Designing a minibinder against an archease

The binder covered a surface of an archease from Flavobacteriaceae where a helix lies between exposed strands and loops. Acidic side chains are scattered across this surface, among polar, aliphatic and aromatic ones. All structures and binding effects described here were estimated by modelling, and none was tested by experiment.

Target sequence: MNIRFLAHTADVRMELEGKSLQELYTLAVKGMGEILKKDFCTQSNNFSKNVTVDIHASDYTNLLIDFLSDVLSISYVEKAIFCSVHILEFSEYNIKAEIKGSDVKMFDEEIKAVTYHEANVYKDKEDQIWKTCIIFDI

Starting binder, a helical protein of 68 residues: DRERAILRELYDYFRANPRASEEEVAAVYEKYKGELPELAAEVEEAEERGARLKPAIMAYVSRRLRNQ

A model of the two together, with the target as the first chain:
């Protein structure tokens, strides 16, 4: 008879790829929304919520994490899920964007944090596609 | 109550001041950290993982406001 104790903390690993950094960042917001409520963005067609987000960071990796963290904060306080990103300013050091979404009655999951664990935003040398993996603490 | 009012004030401040300087963020943090149990511990943990002060504050604030 063997006894095992398994980790009970759930993490969600989101892997993304995009032809541009702007696409990667947009997909990251959509992916986070999918965790918060499955199919919400695909079933919604009226994005009445519009918020401007303005983030500064030291590099594209920290910028993405801080951007997602800000969007998550707004989702919780406004009780909404954001599905669309219209980038107004974008560099290695900042993103200013209009995010659009809809009110949600209940989230499917609680994300406790967008973690910096193993985060890395990079352009793959073989296919020239931007890639990242983001770990959410659930 | 008072904690909820402070949490809301912090959220509203950072929404209204997206380009607040590091000094301005630190001043707001110092003003309220003693009135929000666990804020200092949450921020310290996040900073050890490489978070900057404002994102660390907002992670705590938003979770508290969601649960209200």
């Amino acid at each position: 008879m063997n006894i095992r104790f398994l980790a009970h903390t759930a993490d969600v690993r989101m892997e993304l790829e995009g032809k541009s950094l702007q696409e990667l960042y947009t997909l990251a917001v959509k992916g986070m929304g999918e965790i918060l409520k499955k199919d919400f963005c695909t079933q919604s067609n009226n994005f009445s919520k519009n918020v401007t987000v303005d983030i500064h960071a030291s590099d594209y990796t920290n910028l993405l994490i801080d951007f997602l963290s800000d969007v998550l904060s707004i989702s919780y306080v406004e009780k909404a899920i954001f599905c669309s990103v219209h980038i107004l300013e974008f560099s290695e050091y900042n993103i200013k964007a209009e995010i659009k979404g809809s009110d949600v009655k209940m989230f499917d999951e609680e994300i406790k944090a967008v973690t910096y664990h193993e985060a890395n935003v990079y352009k793959d040398k073989e296919d020239q596609i931007w890639k990242t993996c983001i770990i959410f603490d659930i | 109550d008072r904690e909820r009012a402070i949490l809301r004030e912090l959220y509203d401040y950072f929404r209204a001041n997206p380009r607040a300087s590091e000094e301005e963020v630190a001043a707001v943090y110092e003003k309220y950290k003693g009135e929000l149990p666990e804020l200092a511990a949450e921020v310290e943990e996040a900073e050890e993982r490489g978070a900057r002060l404002k994102p660390a504050i907002m992670a705590y604030v938003s979770r508290r406001l969601r649960n209200q």

The binder faced the target with its first helix, its fourth helix and nearby loops. Each design was made from the best design so far and compared with it.

Design 1. The first mutation changed binder Arg19 to Glu. This loop arginine had formed salt bridges with target Asp54 and Glu89, hydrogen-bonded to His56 and packed against Asp54 and His56. The design was predicted to bind far worse and was dropped. Glu19 kept the His56 contacts but placed a negative charge beside Asp54, and binder Arg49 gained a salt bridge with target Asp137. Losing the arginine's pairing with the acids probably did the damage, perhaps compounded by repulsion.

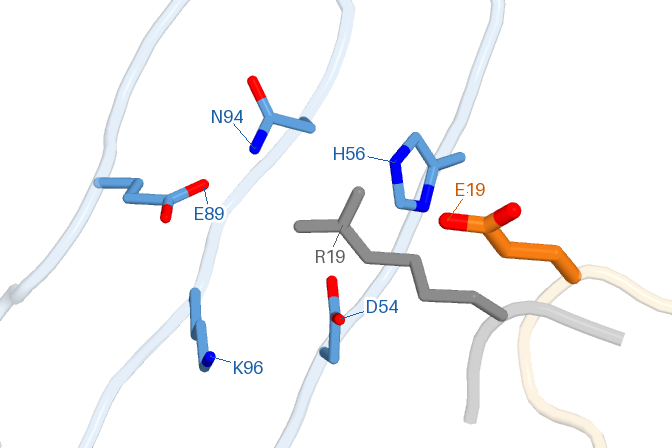
Binder Arg19 to Glu near target Asp54, His56 and Glu89, with the old side chain gray, the new one orange and target residues blue. In every panel, a dashed line is a polar contact in that particular model; the text counts only contacts that most of the models share.

Design 2. Four binder mutations came together: Arg49 to Asn in the third helix, and Met58 to Leu, Arg63 to His and Leu65 to Met in the fourth. Arg49 had no steady contact, Met58 grazed target Ser73, Arg63 packed on Lys112 and hydrogen-bonded to its backbone, and Leu65 lay against Val77. Predicted binding was weaker, so none was kept. Leu58 packed on target Asp70 and Ser73, and Met65 held Val77 while adding a backbone hydrogen bond to Lys79. The shorter His63, however, hardly reached Lys112. That loss may have outweighed the gains, though no mutation was tested alone.

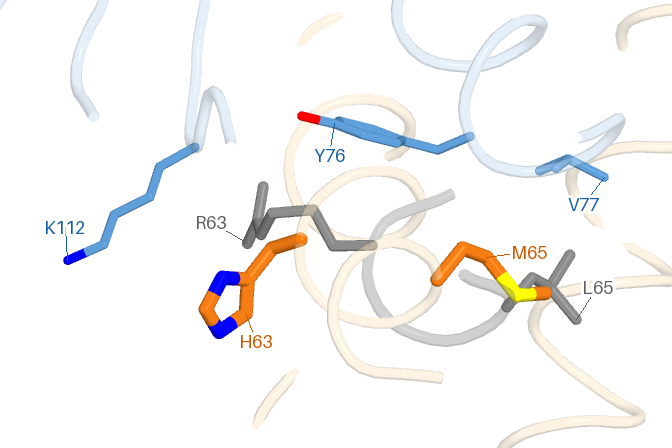
Binder Leu65 to Met and Arg63 to His, with target Tyr76, Val77 and Lys112.

Design 3. Near the end of the fourth helix, binder Asn67, which had no steady target contact, was changed to Arg. This design was predicted to bind better and became the best design so far. Arg67 made no steady contact either. Elsewhere, binder Arg49 gained a salt bridge with target Asp137, while Arg19 stopped packing on Asp54 but remained paired with it. Extra positive charge may suit this acidic surface, but the contacts offered no direct explanation.

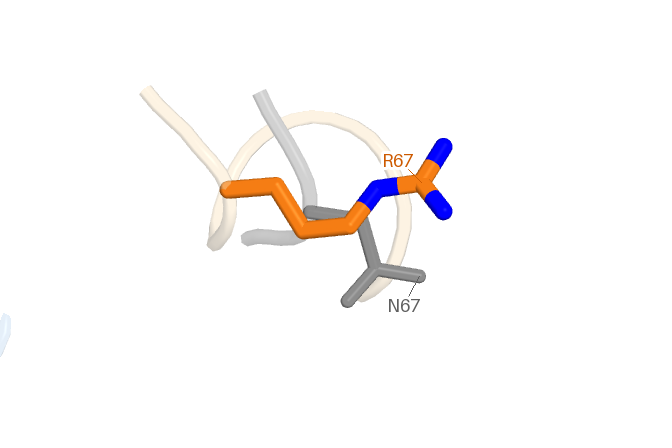
Binder Asn67 to Arg, with no target residue close enough to be drawn.

Design 4. Binder Pro18, a loop residue packed against target Asp54, was mutated to Arg. The prediction was for much weaker binding, and proline stayed. Arg18 still packed on Asp54 but formed no salt bridge. Despite some new contacts from binder residues 49 and 50, Arg19 lost its salt bridge with Asp54, Arg15 its hydrogen bond to the target Thr52 backbone, and Arg52 its hydrogen bond to Tyr116. Proline restricts the backbone, so it may have held the neighboring arginines in position.

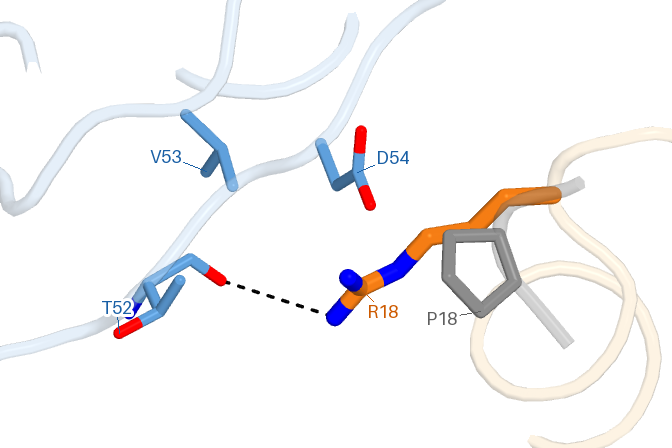
Binder Pro18 to Arg beside target Thr52, Val53 and Asp54.

Design 5. In the first helix, binder Asp12 was changed to Glu at a position with no steady target contact. The design was predicted to bind worse and was set aside. Glu12 also stayed clear of the target, while the distant binder Arg52 lost its hydrogen bond and packing with target Asn62. Why a slightly longer acid should have this effect was unclear.

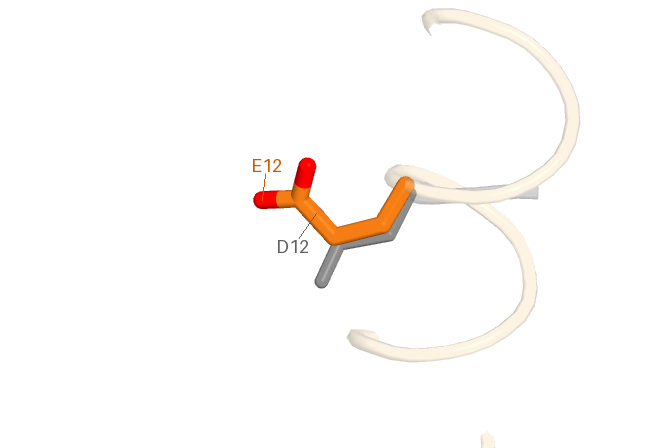
Binder Asp12 to Glu, with no target residue near enough to show.

Design 6. Binder Arg19, salt-bridged to target Asp54, was changed to Lys. Binding was predicted to be far weaker, and the mutation was discarded. Lys19 packed on target His56 without pairing with Asp54. Positive charge alone was apparently insufficient: arginine reaches farther, and its flat guanidinium group can engage both oxygens of a carboxylate.

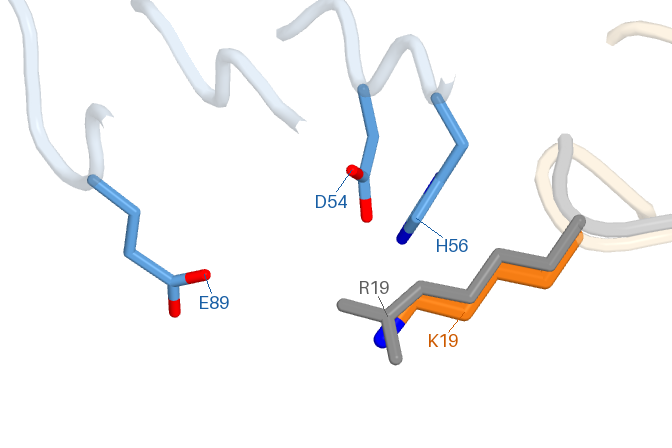
Binder Arg19 to Lys, with target Asp54, His56 and Glu89.

Design 7. This design combined binder Glu47 to Phe, Ala51 to Gly, Arg52 to Glu and Lys54 to Thr. Residues 47 and 54 had no steady contacts. In the loop between them, Ala51 packed on target Tyr116, while Arg52 formed a salt bridge with Asp66 and both packed on and hydrogen-bonded to Asn62 and Tyr116. The combination was predicted to bind much worse and went no further. Gly51 only brushed Tyr116, and Glu52 gave up the arginine's contacts and set a like charge near Asp66. Removing Arg52 was the likeliest cause, although it was not isolated.

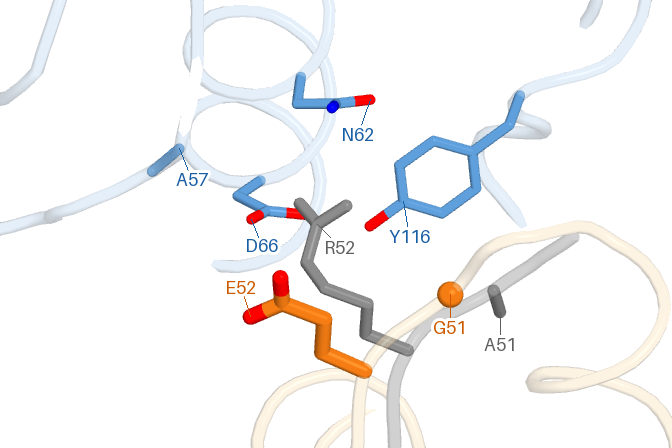
Binder Arg52 to Glu and Ala51 to Gly, near target Asn62, Asp66 and Tyr116.

Design 8. Binder Arg49, now paired with target Asp137, was mutated to Trp. This was predicted to bind more weakly, so arginine remained. Trp49 made only glancing contact with target Tyr116 and His117. The large ring seemingly found too little packing to repay the lost salt bridge.

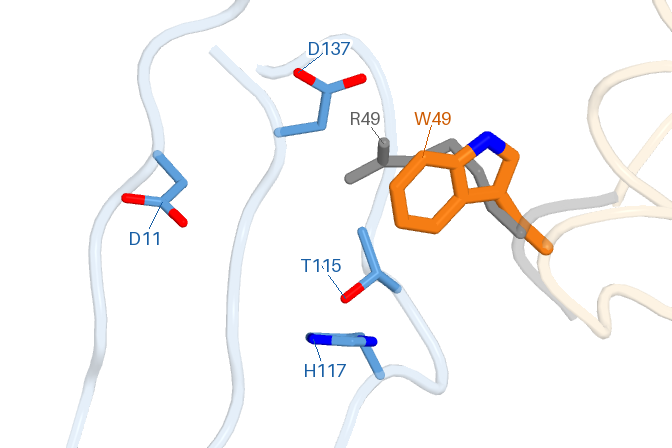
Binder Arg49 to Trp, with target Thr115, His117 and Asp137.

Design 9. The binder mutations were Arg8 to Leu, Glu45 to Gln, Arg52 to Ile and Ala59 to Val. Arg8 had grazed target Val77, Glu45 had no steady contact, Arg52 engaged Asn62, Asp66 and Tyr116, and Ala59 lightly touched Ser73 and Lys112. Far weaker binding was predicted, and the set was dropped. Leu8 and Gln45 made no steady contacts, and Val59 packed on target Ser69 and Leu72. Ile52 kept only the packing on Tyr116. As in design 7, losing the polar bonds of Arg52 was a plausible but unproven cause.

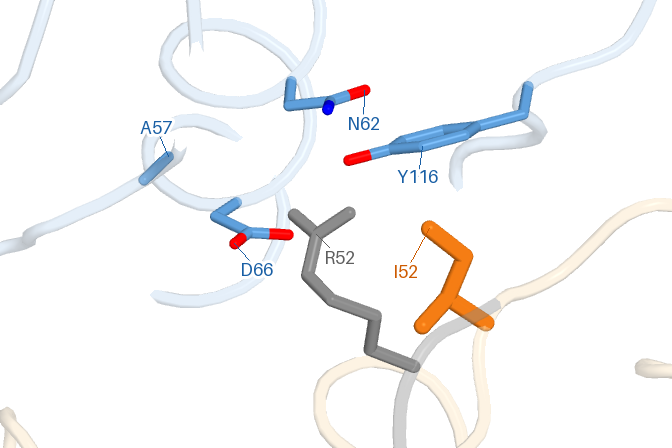
Binder Arg52 to Ile beside target Asn62, Asp66 and Tyr116.

Design 10. Binder Tyr11, which packed from the first helix onto target Val77, was changed to Val. The design was predicted to bind far worse and was not kept. Modelling gave no reliable placement on the target, so new contacts could not be read. Valine may be too short to cover this hydrophobic spot, and its branched side chain is also less suited to a helix.

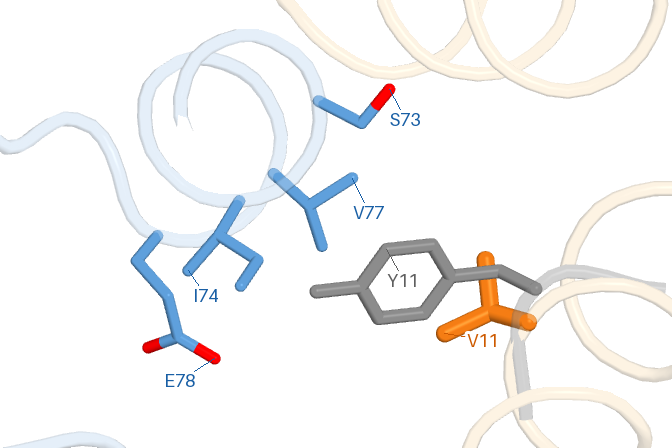
Binder Tyr11 to Val, laid onto the earlier design's pose, with target Ser73, Ile74, Val77 and Glu78.

Design 11. Binder Arg19, the partner of target Asp54, was next mutated to Gln. Predicted binding fell sharply, and the arginine was retained. Like lysine, Gln19 packed on target His56 and left Asp54 without the salt bridge, and small contact gains elsewhere did not compensate. Acidic, basic and neutral replacements had all fared poorly, suggesting a need for arginine's particular geometry.

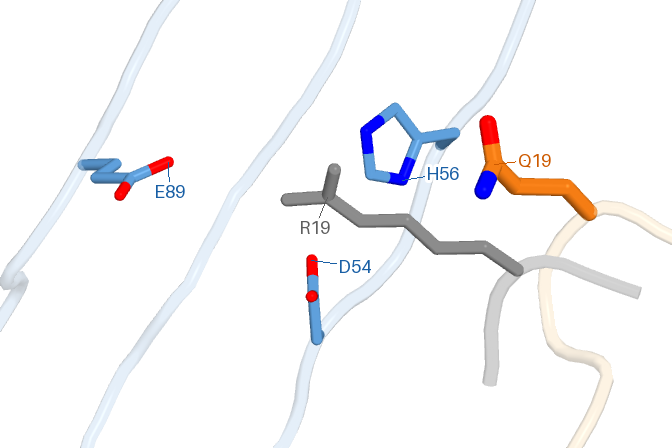
Binder Arg19 to Gln, with target Asp54, His56 and Glu89.

Design 12. Binder Arg19 to Lys was combined with Glu45 to Gln, Arg49 to Tyr and Arg66 to Met. Arg19 and Arg49 had paired with target Asp54 and Asp137, and Glu45 had no steady contact. Arg66, in the fourth helix, packed on Tyr76 and Phe107 and paired with Glu110. This design was predicted to bind worse and was dropped. Those salt bridges disappeared, but Tyr49 hydrogen-bonded to target Thr9, and Met66 packed on Tyr76, Lys79, Phe107 and Glu110. The decline was smaller than with Lys19 alone, so the other mutations together may have offset some of its cost.

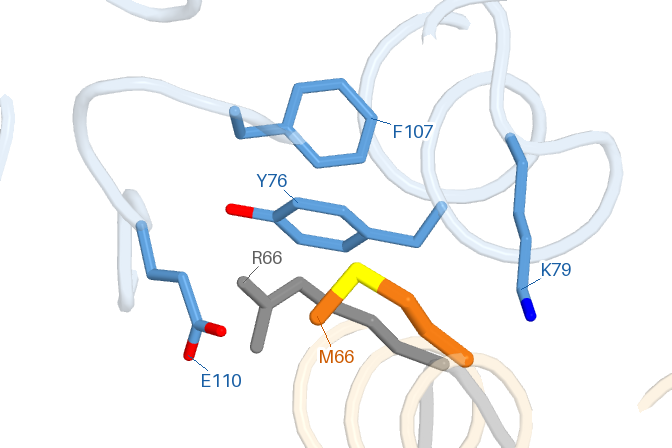
Binder Arg66 to Met among target Tyr76, Lys79, Phe107 and Glu110.

Design 13. Binder Pro55, early in the fourth helix, had only brushed target Asp66 and Tyr116 and was changed to Arg. The design was predicted to bind more tightly, replacing design 3 as the best design so far. Arg55 packed on Asp66 and formed a salt bridge with Asp70. Binder Ser62 also gained a hydrogen bond to target Ser73, while Arg52 lost contact with Asn62. A long, positive side chain probably suited these acids, which lie a turn apart on the target helix.

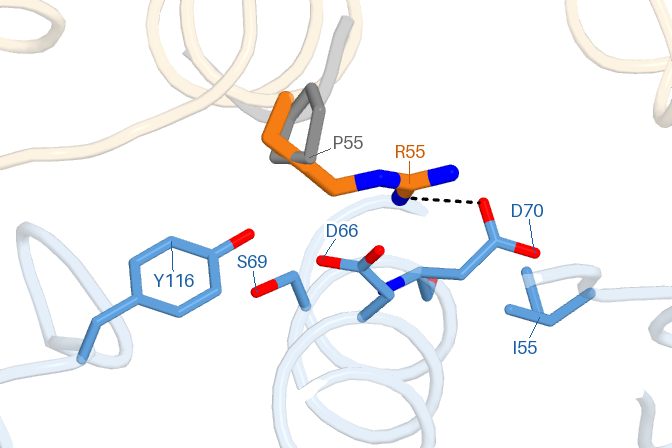
Binder Pro55 to Arg, with target Asp66, Ser69, Asp70 and Tyr116.

Design 14. Binder Tyr11 to His, Pro18 to Val, Gly50 to Ser and Arg66 to Tyr were made together. The old residues had packed on target Val77, packed on Asp54, grazed Tyr116 and packed on Tyr76, respectively. The result was predicted to bind much more weakly, and all four were discarded. His11 still met Val77, Ser50 still grazed Tyr116, and Tyr66 packed broadly around Tyr76 and Phe107. Val18, though, scarcely touched Asp54. Binder Arg19 lost its salt bridge, and Ser62 and Leu65 lost contacts with the target helix. The echo of design 4 pointed to the missing proline, without separating it from the other mutations.

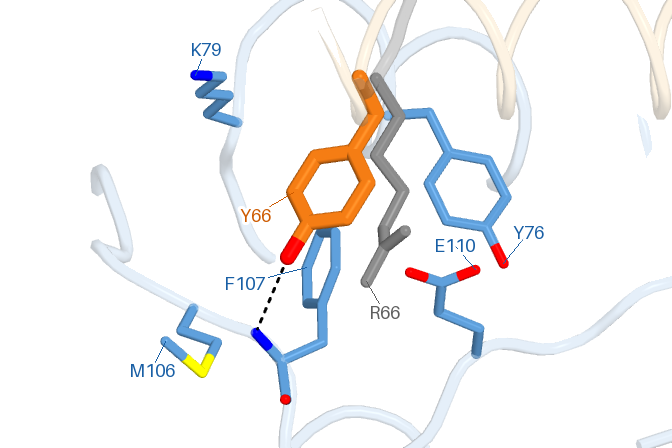
Binder Arg66 to Tyr, with target Tyr76, Lys79, Phe107 and Glu110.

Design 15. Binder Arg15 was mutated to Lys. From the first helix, it had paired with target Asp70, packed on Ile74 and hydrogen-bonded to the Thr52 backbone. This design was predicted to bind far worse, so Arg15 stayed. Lys15 preserved the salt bridge and packing but lost the backbone bond, and binder Ser62 lost its hydrogen bond to target Ser73. Arginine's branched tip probably let it link the target's helix and strand at once.

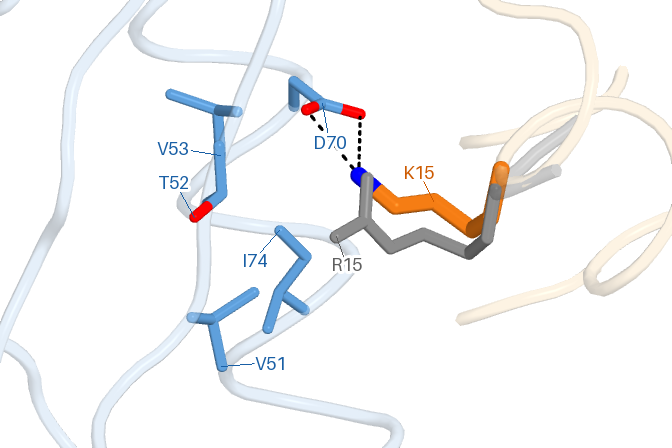
Binder Arg15 to Lys, with target Thr52, Asp70 and Ile74.

Design 16. The mutations were binder Ala51 to Gly, Arg55 to Ala, Ser62 to Gly and Arg66 to Leu. Ala51 had grazed target Tyr116, Arg55 engaged Asp66 and Asp70, Ser62 hydrogen-bonded to Ser73 and packed on it and Tyr76, and Arg66 lay on Tyr76. Much weaker binding was predicted, and none was carried forward. Leu66 packed on target Tyr76, Lys79 and Phe107, but the small residues at 51, 55 and 62 made only faint contacts. Losing the Asp70 salt bridge fitted design 13, and glycine may also have loosened the helix, but the shares could not be separated.

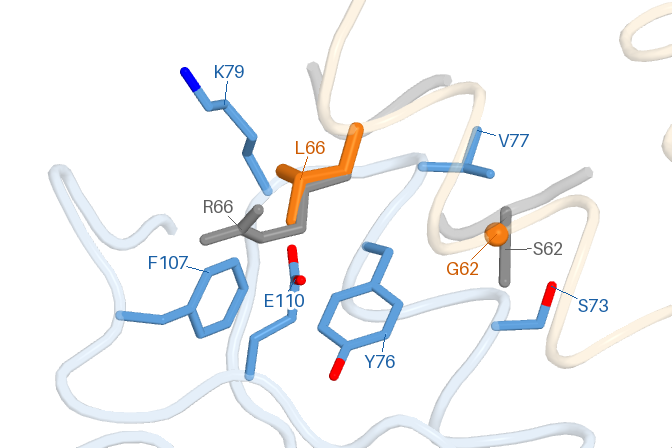
Binder Arg66 to Leu and Ser62 to Gly, with target Ser73, Tyr76, Val77 and Phe107.

Design 17. Binder Ile6 to Leu, Ala26 to Glu, Ala51 to Arg and Arg66 to Met were combined. Ile6 and Ala26, in the first and second helices, had no steady target contacts, Ala51 grazed target Tyr116, and Arg66 packed on Tyr76. The design was predicted to bind better, and all four were kept. Leu6 and Glu26 stayed off the interface, Arg51 packed on target Ala113, and Met66 spread across Tyr76, Phe107 and Glu110. Binder Arg63 lost its hydrogen bond to the Lys112 backbone. Flexible, nonpolar methionine plausibly suited the aromatic patch, although no single mutation could be credited.

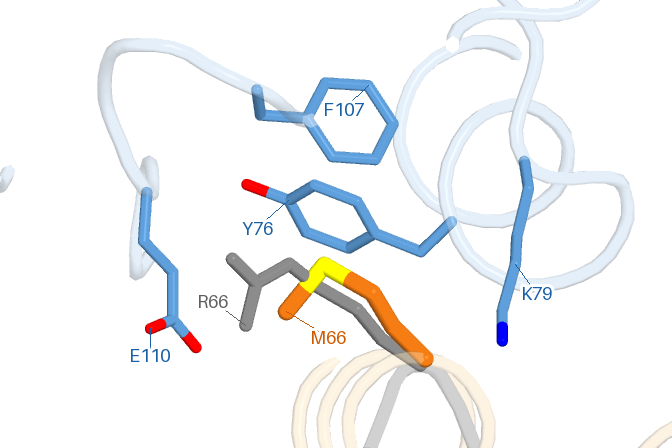
Binder Arg66 to Met, with target Tyr76, Lys79, Phe107 and Glu110.

Design 17 was the best overall and was predicted to bind far better than the start. It carried Ile6 to Leu, Ala26 to Glu, Ala51 to Arg, Pro55 to Arg, Arg66 to Met and Asn67 to Arg. In its confidently modelled interface, binder Arg55 paired with both target Asp66 and Asp70, and Arg63 and Arg67 paired with Glu110.

Final binder: DRERALLRELYDYFRANPRASEEEVEAVYEKYKGELPELAAEVEEAEERGRRLKRAIMAYVSRRLMRQ

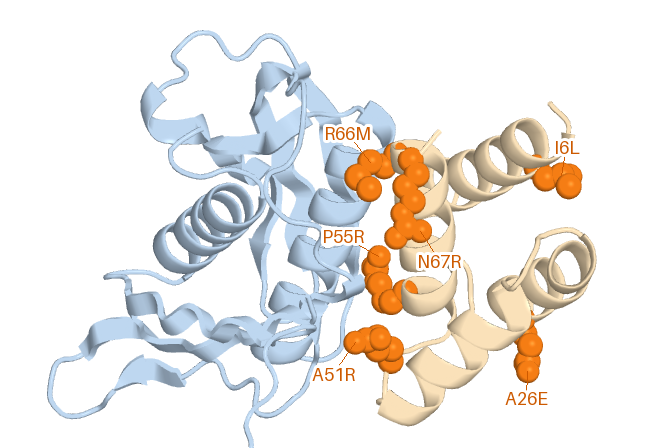
The whole final complex, with the target pale blue, the binder pale orange and side chains that differ from the start as orange spheres.

The predictions favored a binder that met this target's acids with well-placed arginines. Single mutations supported binder Arg19 at target Asp54, Arg15 between Asp70 and the Thr52 backbone, Arg55 at Asp66 and Asp70, Arg49 at Asp137, and Arg67, which ended up beside Glu110. Support for Arg52 at Asp66 and Arg63 near Lys112 came only from combined mutations. Pro18 appeared to keep its loop in position.

Around target Val77, Tyr76 and Phe107, the predictions favored nonpolar coverage, most clearly from the ring of binder Tyr11 and more tentatively from Leu65 and Met66, with Ser62 fitting against Ser73. They argued against placing acids opposite target Asp54 or Asp66, substituting lysine at binder positions 15 or 19, replacing Pro18, shrinking Tyr11, or trading a salt bridge for bulk that found little to pack against.